# Designing a minibinder against thiamine diphosphokinase

The binder covers a patch of thiamine diphosphokinase from Bacillota where an exposed β-strand runs beside helices, mixing hydrophobic side chains with charged ones. Every structure and binding outcome here comes from computation rather than measurement.

Target sequence: MSTPVSQPAPGTPPDFGFLPPPEPPYALVVAGGDLDEPALAEETARLARGASLCVAADGGLRLLRAVGIWPGVLVGDFDTLTPDEVEAARAAGVTVRAFPPAKDFTDAELALDVARRQLGRAPLYVVGGVGDRIDHTLANLLLAARWWTEGHPVTVLAGPAHVRPLAGPGEVRFRGAPGQTVSLIPLTPQMTGVDTEGLVYPLAGATLTWGNAYAVSNALVGEEGAFRARTGMGLVVLQRRA

Starting binder, 64 residues: NSPGDEYELHFQRVDDGNLYEMILLLNGRELIIDMPYSDDEDEAKAIMERMALDFIAKLAAARA

Structure prediction before any mutation:
């Protein structure tokens, strides 16, 4: 289970992701993820090594262990975690926090709350929490948007895509490769004053209306782009590959 | 009178987080059980104690 980390290739900044890149202090929450996704595993390992705090939620522990990392905190319930998994974490010095099974929160939300209480307004990055469970996916994305408006930046790393809220007035900048898809999905009835930079379909002072099945789906012209908005709230979805 | 494993349970309030906490100290290592504040602290304590004891029992069964 140990992944060698002693001599990674000399790092250039990742060519894919939101800008600026993660810089401490920040927290990483790992709420799940596909172990067969090498880019996600590599991203998780990089983020965990630089994080001021790493919190695993339930099955997210397995992704971290696959890349040879113990989190600082493990969050979950006794019905989800096996006793052996909990004991291994405790033996490794991990702080284990259990919550009753009848809960009003997703595992990702509980882990994010632990991270927020320890690091305040430092940025939060979540690996996982999106996937086959559509209800958890929706809940976690809405949580990220709400916390962003409350001064707690949350970015979701879903493997094939990165998701970051855009609360107007505001700007989200990102990098990638020409032709990569990036979308702005409104979460409020309207987003006004929407501008684009570096994207194939330009917008200048546009109004976007929620509930449009063709929410603005755009693509990078070069290697960097941005969305800006004056009012409203949405999600910027940056796709890893075209 | 349980051979092999020693445990302690400690209840506390974490007012900054609005949580009840039950700390299970099992063989010198902590496991923390959290529960949001409720109208019935005694019921919350009972739930958290049951969780702690269930964990100890499940661990014992897994080692058998």
């Amino acid at each position: 289970m140990s992944t060698p980390v002693s001599q990674p290739a000399p790092g250039t900044p990742p060519d894919f992701g939101f800008l600026p890149p993660p810089e401490p202090p920040y927290a990483l929450v790992v709420a799940g993820g596909d172990l067969d996704e090498p880019a996600l595993a590599e991203e998780t390992a990089r983020l965990a090594r630089g994080a001021s705090l790493c919190v695993a939620a339930d099955g997210g522990l397995r992704l971290l262990r696959a890349v040879g990392i113990w989190p600082g905190v493990l969050v979950g319930d006794f019905d989800t975690l096996t006793p052996d998994e909990v004991e291994a974490a405790r033996a490794a010095g991990v702080t284990v926090r259990a919550f009753p099974p009848a809960k009003d929160f997703t595992d990702a939300e509980l882990a994010l709350d632990v991270a927020r209480r320890q690091l305040g307004r430092a940025p939060l990055y979540v690996v996982g929490g999106v996937g086959d469970r559509i209800d958890h996916t929706l809940a976690n994305l809405l949580l990220a948007a709400r916390w962003w408006t409350e001064g707690h930046p949350v970015t979701v790393l879903a493997g094939p895509a990165h998701v970051r809220p855009l609360a107007g007035p505001g700007e989200v900048r990102f990098r990638g490769a020409p032709g990569q898809t990036v979308s702005l999905i409104p979460l409020t009835p309207q987003m006004t004053g929407v501008d684009t930079e570096g994207l194939v379909y330009p917008l200048a002072g546009a109004t976007l209306t929620w509930g449009n099945a063709y929410a603005v789906s755009n693509a990078l012209v070069g290697e960097e782009g941005a969305f800006r908005a004056r009012t409203g709230m949405g999600l910027v979805v940056l796709q890893r590959r075209a | 009178n349980s051979p092999g494993d020693e445990y302690e349970l400690h209840f506390q309030r974490v007012d900054d987080g609005n949580l009840y906490e039950m700390i299970l100290l099992l063989n010198g290592r902590e496991l923390i059980i959290d529960m949001p504040y409720s109208d019935d602290e005694d019921e919350a304590k009972a739930i958290m104690e049951r969780m702690a004891l269930d964990f100890i029992a499940k661990l014992a069964a897994a080692r058998a």

At the start, the binder's third strand pairs with the target's backbone at V96 and A98, while its helix rests on target F78, P83 and V86. Each round alters the current lead, the best design so far. All substitutions are in the binder.

## Round 1: P36K

When you put P36K into the binder, predicted affinity falls sharply. Binder P36, in the third strand, has no steady target contact, yet the lysine variant cannot be placed reliably. The contacts do not explain the loss, and the starting design stays.

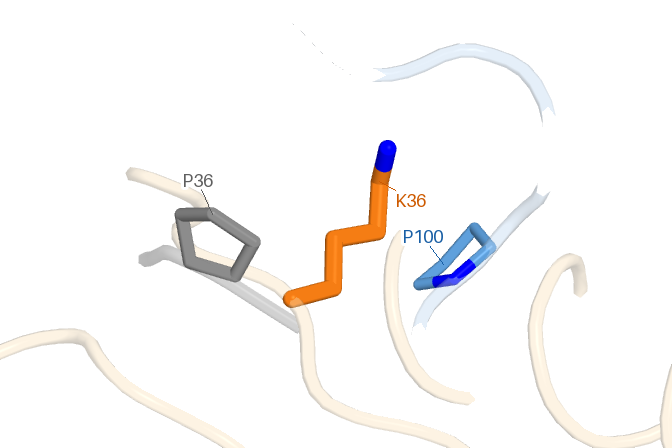
P36K overlaid on the earlier pose near target P100, with the old side chain gray, the new one orange and target residues blue. Only one of the repeated predictions is pictured each time, with dashes for its possible hydrogen bonds; some don't hold up in repeat predictions, and the text doesn't count them.

## Round 2: D34F

D34F outperforms the current lead in the prediction and is carried forward. On the third strand, the aspartate forms a salt bridge with target R97, bonds to the backbone of A98 and touches F99. The phenylalanine instead lies against target F78 and A98, and the pose shifts. Binder L31 and I32 gain contact with target V86, while binder L26 and R29 lose their backbone hydrogen bonds to target R90. Burying more hydrophobic surface probably outweighs the lost polar contacts.

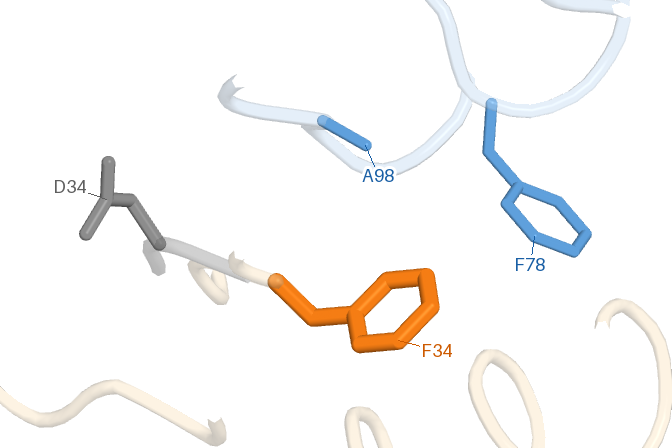
D34F beside target F78 and A98, with the old binder overlaid on the new pose.

## Round 3: I32W and K58I

The I32W, K58I variant is predicted to perform far worse than the current lead, with no dependable binding mode. Binder I32 nestles among target V86, V96 and A98, whereas K58, on the binder's helix, only grazes target F78 and P83. Crowding by tryptophan is plausible, but neither substitution is tested alone.

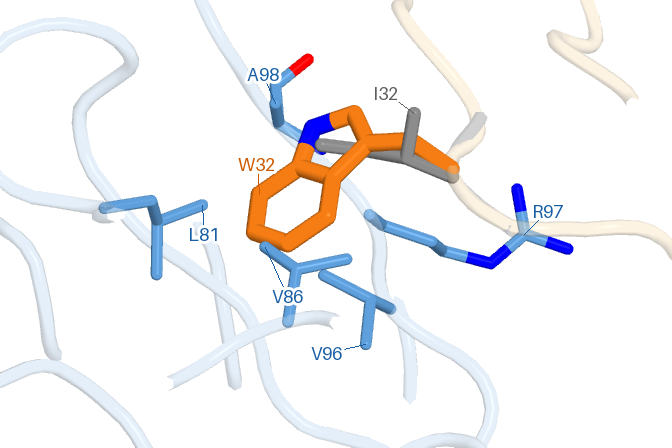
I32W overlaid on the earlier pose among target V86, V96 and A98.

## Round 4: R63P

For R63P, predicted affinity is lower than the current lead's. Binder R63, near the end of the helix, forms a salt bridge with target E87, while proline makes no lasting contact. Losing that charge pair probably matters, and proline may also fray the helix.

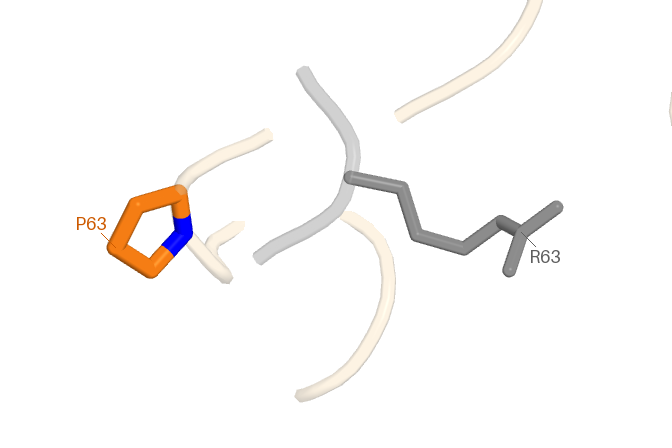
R63P, with the old binder overlaid on the new pose.

## Round 5: M35D and P36K

With M35D and P36K in the binder, predicted affinity rises, and both are kept. Binder D35 retains methionine's backbone bond to target A98 and its contact with F99, and adds a salt bridge to R97. Binder K36 rests on target P100, which proline only brushes. The new charge pair is an appealing explanation, but the pose has changed since P36K was tried alone, so the credit cannot be divided.

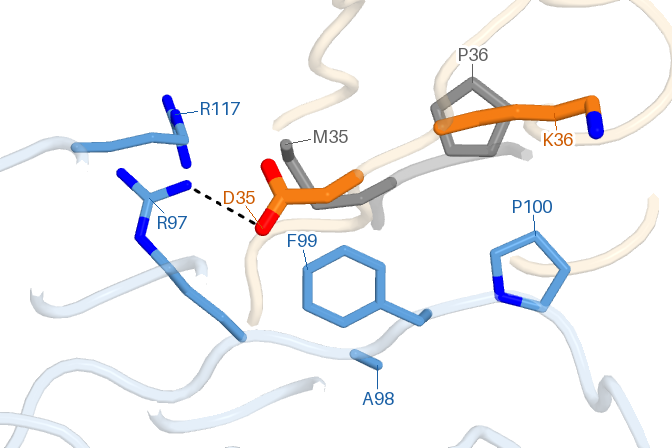
M35D and P36K beside target R97, A98, F99 and P100.

## Round 6: N1M, E30Q, D35M and R50Q

The set N1M, E30Q, D35M and R50Q roughly matches the current lead in the prediction and is not adopted. Binder positions 1, in a loop, and 50, in the helix, make no steady target contact. Binder Q30 gives up glutamate's salt bridge and backbone bond to target R90, and binder M35 trades the salt bridge with target R97 for packing. New contacts from binder Y37 to target F99 and F105 may compensate.

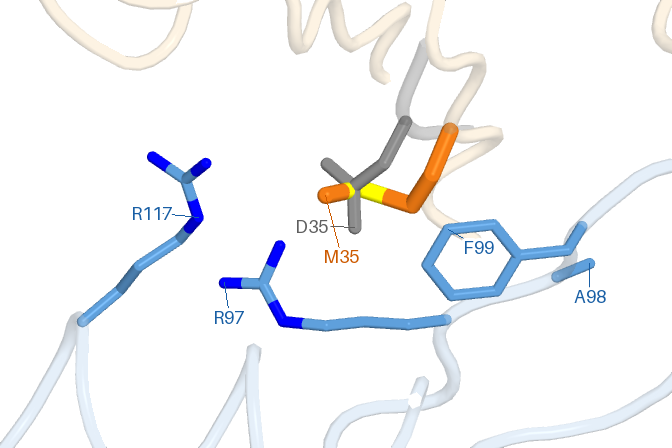
D35M beside target R97, A98 and F99.

## Round 7: I32A and F34R

Against the target, the I32A, F34R variant is predicted to perform far worse than the current lead. Binder I32 and F34 together cover target F78, V86, V96 and A98, and without them no convincing complex emerges. Alanine probably leaves a cavity while arginine brings charge into a nonpolar patch, and either could be responsible.

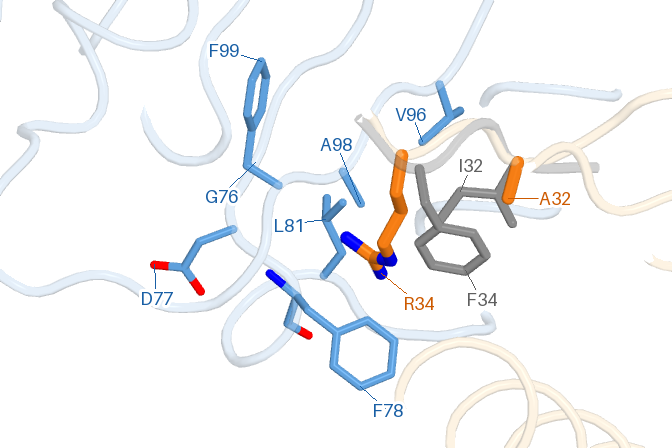
I32A and F34R overlaid on the earlier pose near target F78, V96 and A98.

## Round 8: K36W

K36W has lower predicted affinity than the current lead. Both side chains lie against target P100, although binder Y37 loses contact with target D113. That contact also disappears in round 6 without a net penalty, so the cause is unclear.

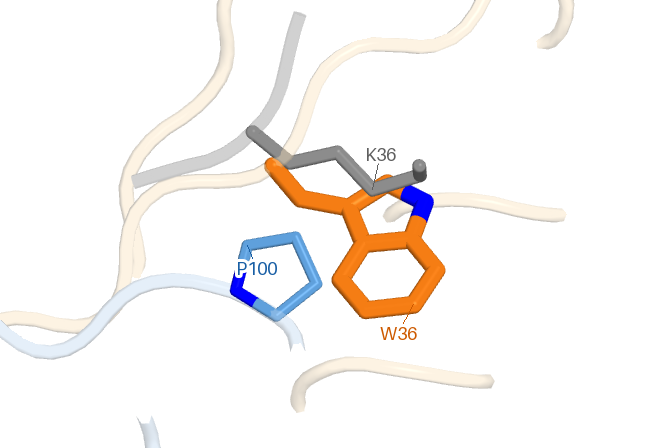
K36W beside target P100.

## Round 9: I47T

When you put I47T into the binder, predicted affinity holds, and the current lead stays. Neither side chain at this helix position steadily touches the target, which probably explains the tolerance.

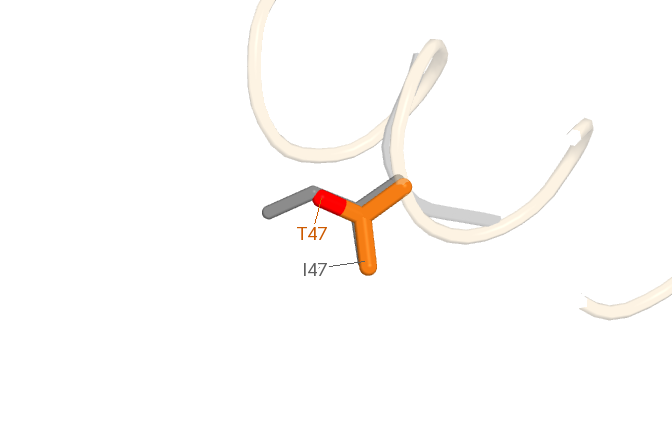
I47T in the binder.

## Round 10: F55W

F55W falls far short of the current lead in the prediction. From the helix, binder F55 fits against target F78, P83 and V86, but tryptophan loses P83. Binder L31 and I32 also part from target V86, and binder F34 from target F78. The larger ring seems to wedge the hydrophobic cluster open, despite new contacts around target F99.

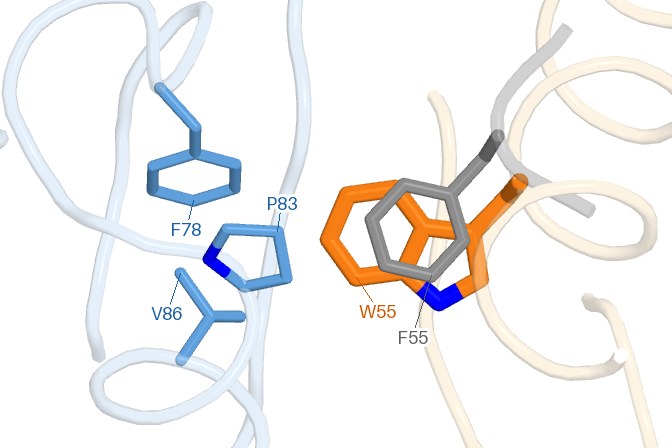
F55W among target F78, P83 and V86.

## Round 11: R29K

The R29K variant is predicted to perform on par with the current lead, which stays. Binder R29, in the third strand, sits near the like charge of target R90, while lysine has no steady contact. Any relief of repulsion appears to be small.

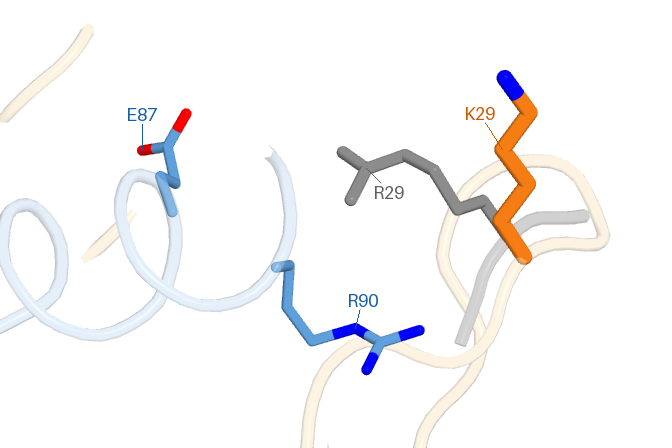
R29K near target E87 and R90.

## Round 12: D35K

For D35K, predicted affinity is far lower than the current lead's. The aspartate pairs with target R97, whereas the lysine variant finds no reliable placement. Reversing the charge probably turns attraction into repulsion.

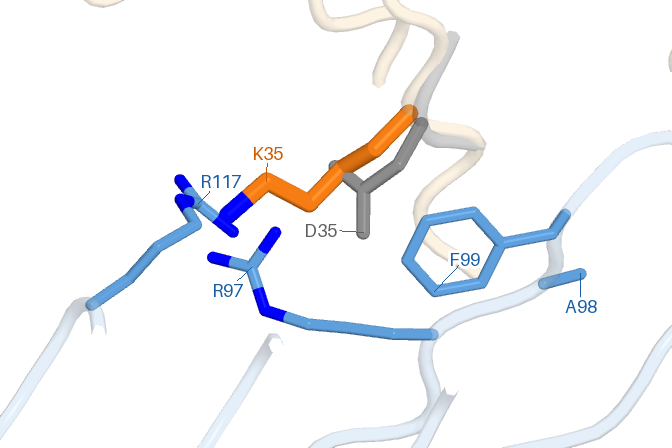
D35K overlaid on the earlier pose near target R97, F99 and R117.

## Round 13: R50K

Putting R50K into the binder leaves predicted affinity about the same, and the substitution is not kept. It preserves the charge at a helix position where neither residue engages the target.

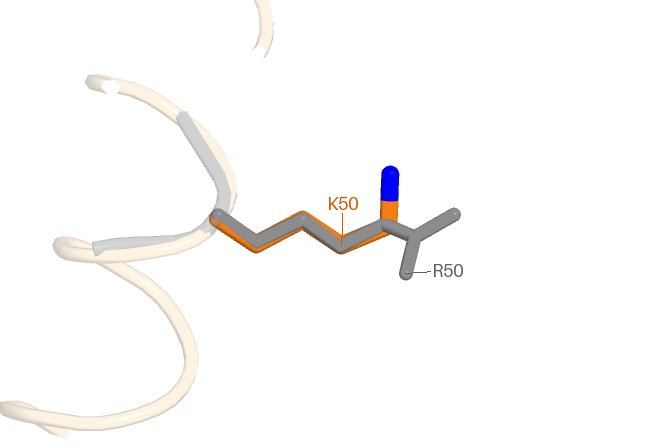
R50K in the binder.

## Round 14: D35L

D35L underperforms the current lead by a wide predicted margin. Leucine keeps the backbone bond to target A98 and touches R97 and F99, but cannot form a salt bridge. Binder E21 loses its own bridge to target R97 too. That further loss, absent with methionine in round 6, may explain the difference.

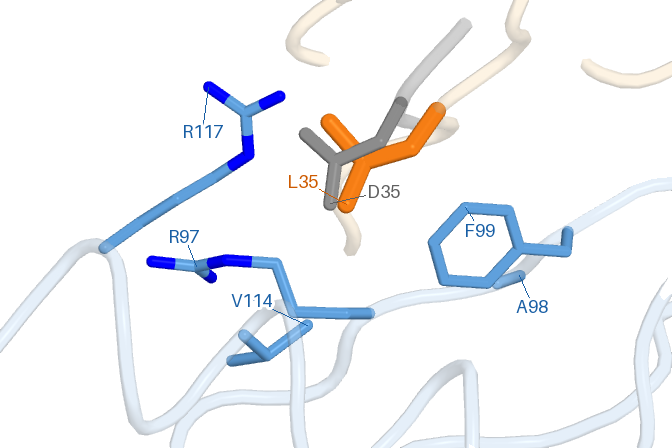
D35L beside target R97, A98 and F99.

## Round 15: D35M and L59F

Against the target, the D35M, L59F variant is predicted to do worse than the current lead. In the binder's helix, F59 touches target P83 and E87 just as leucine does. Methionine lies against target R97, which loses its salt bridges to binder positions 35 and 21. This echoes round 14, although a cost from L59F cannot be excluded.

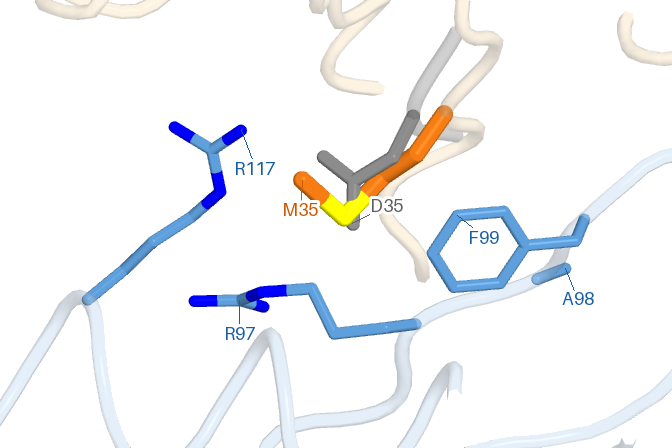
D35M near target R97, A98, F99 and R117.

## Round 16: E21Y

E21Y has far lower predicted affinity than the current lead. On the binder's second strand, tyrosine replaces the salt bridge to target R97 with a hydrogen bond and packing. A neutral partner apparently serves this arginine poorly, even though binder D16 gains a salt bridge to target R117.

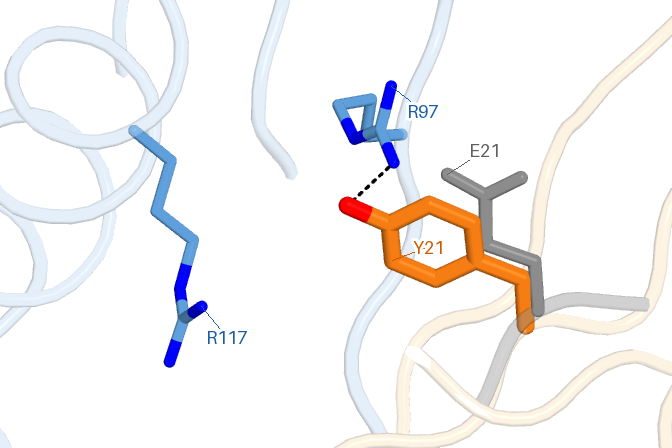
E21Y near target R97 and R117.

## Round 17: M22I, R29K, M48L and L59Y

When you put M22I, R29K, M48L and L59Y into the binder, predicted affinity rises, and all are kept. Binder Y59 retains leucine's contact with target P83 and hydrogen-bonds to E87, while binder Y37 regains target F99. The binder's strand residues I22 and K29 and helix residue L48 make no steady target contact. Tyrosine's hydroxyl is a plausible source of the gain, but no variant isolates it.

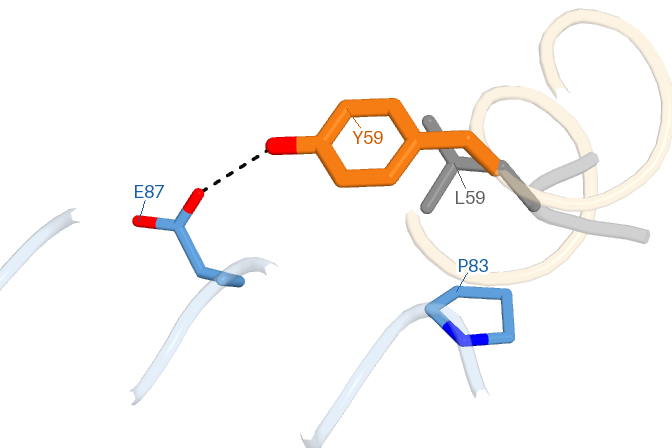
L59Y beside target P83 and E87.

## The final design

The round 17 design is the best overall and is predicted to bind far better than the start. It carries M22I, R29K, D34F, M35D, P36K, M48L and L59Y.

Final sequence: NSPGDEYELHFQRVDDGNLYEIILLLNGKELIIFDKYSDDEDEAKAILERMALDFIAKYAAARA

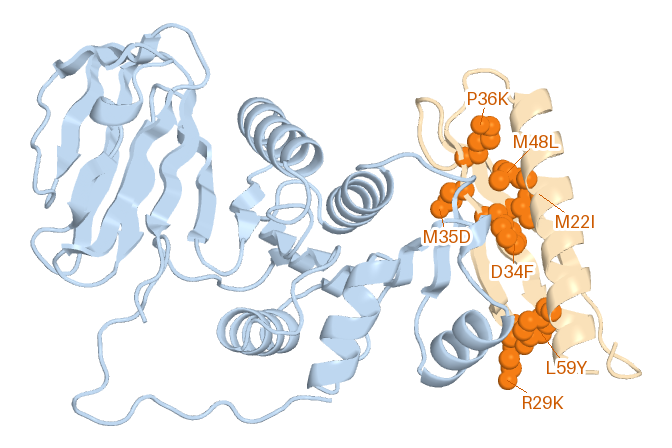
The final complex, with the target pale blue, the binder pale orange and side chains that differ from the start as orange spheres.

## What this target wants from a binder

The predictions favor a strand that pairs with the target's backbone at V96 and A98, here through binder positions 33 and 35. Beside it, they favor closely fitted hydrophobic side chains, binder I32, F34 and F55, over the patch around target F78 and V86. Acidic residues at binder positions 21 and 35 suit target R97. Near target E87, the preferred designs offer arginine at binder position 63 and, less certainly, tyrosine at 59.

Binder positions 29, 47 and 50 tolerate the modest changes tried. The predictions argue against tryptophan at 36 or 55, proline at 63, lysine or leucine at 35, and loss of the acid at 21. Large changes of size or charge at 32 and 34 also look unfavorable, although that evidence comes from combined substitutions.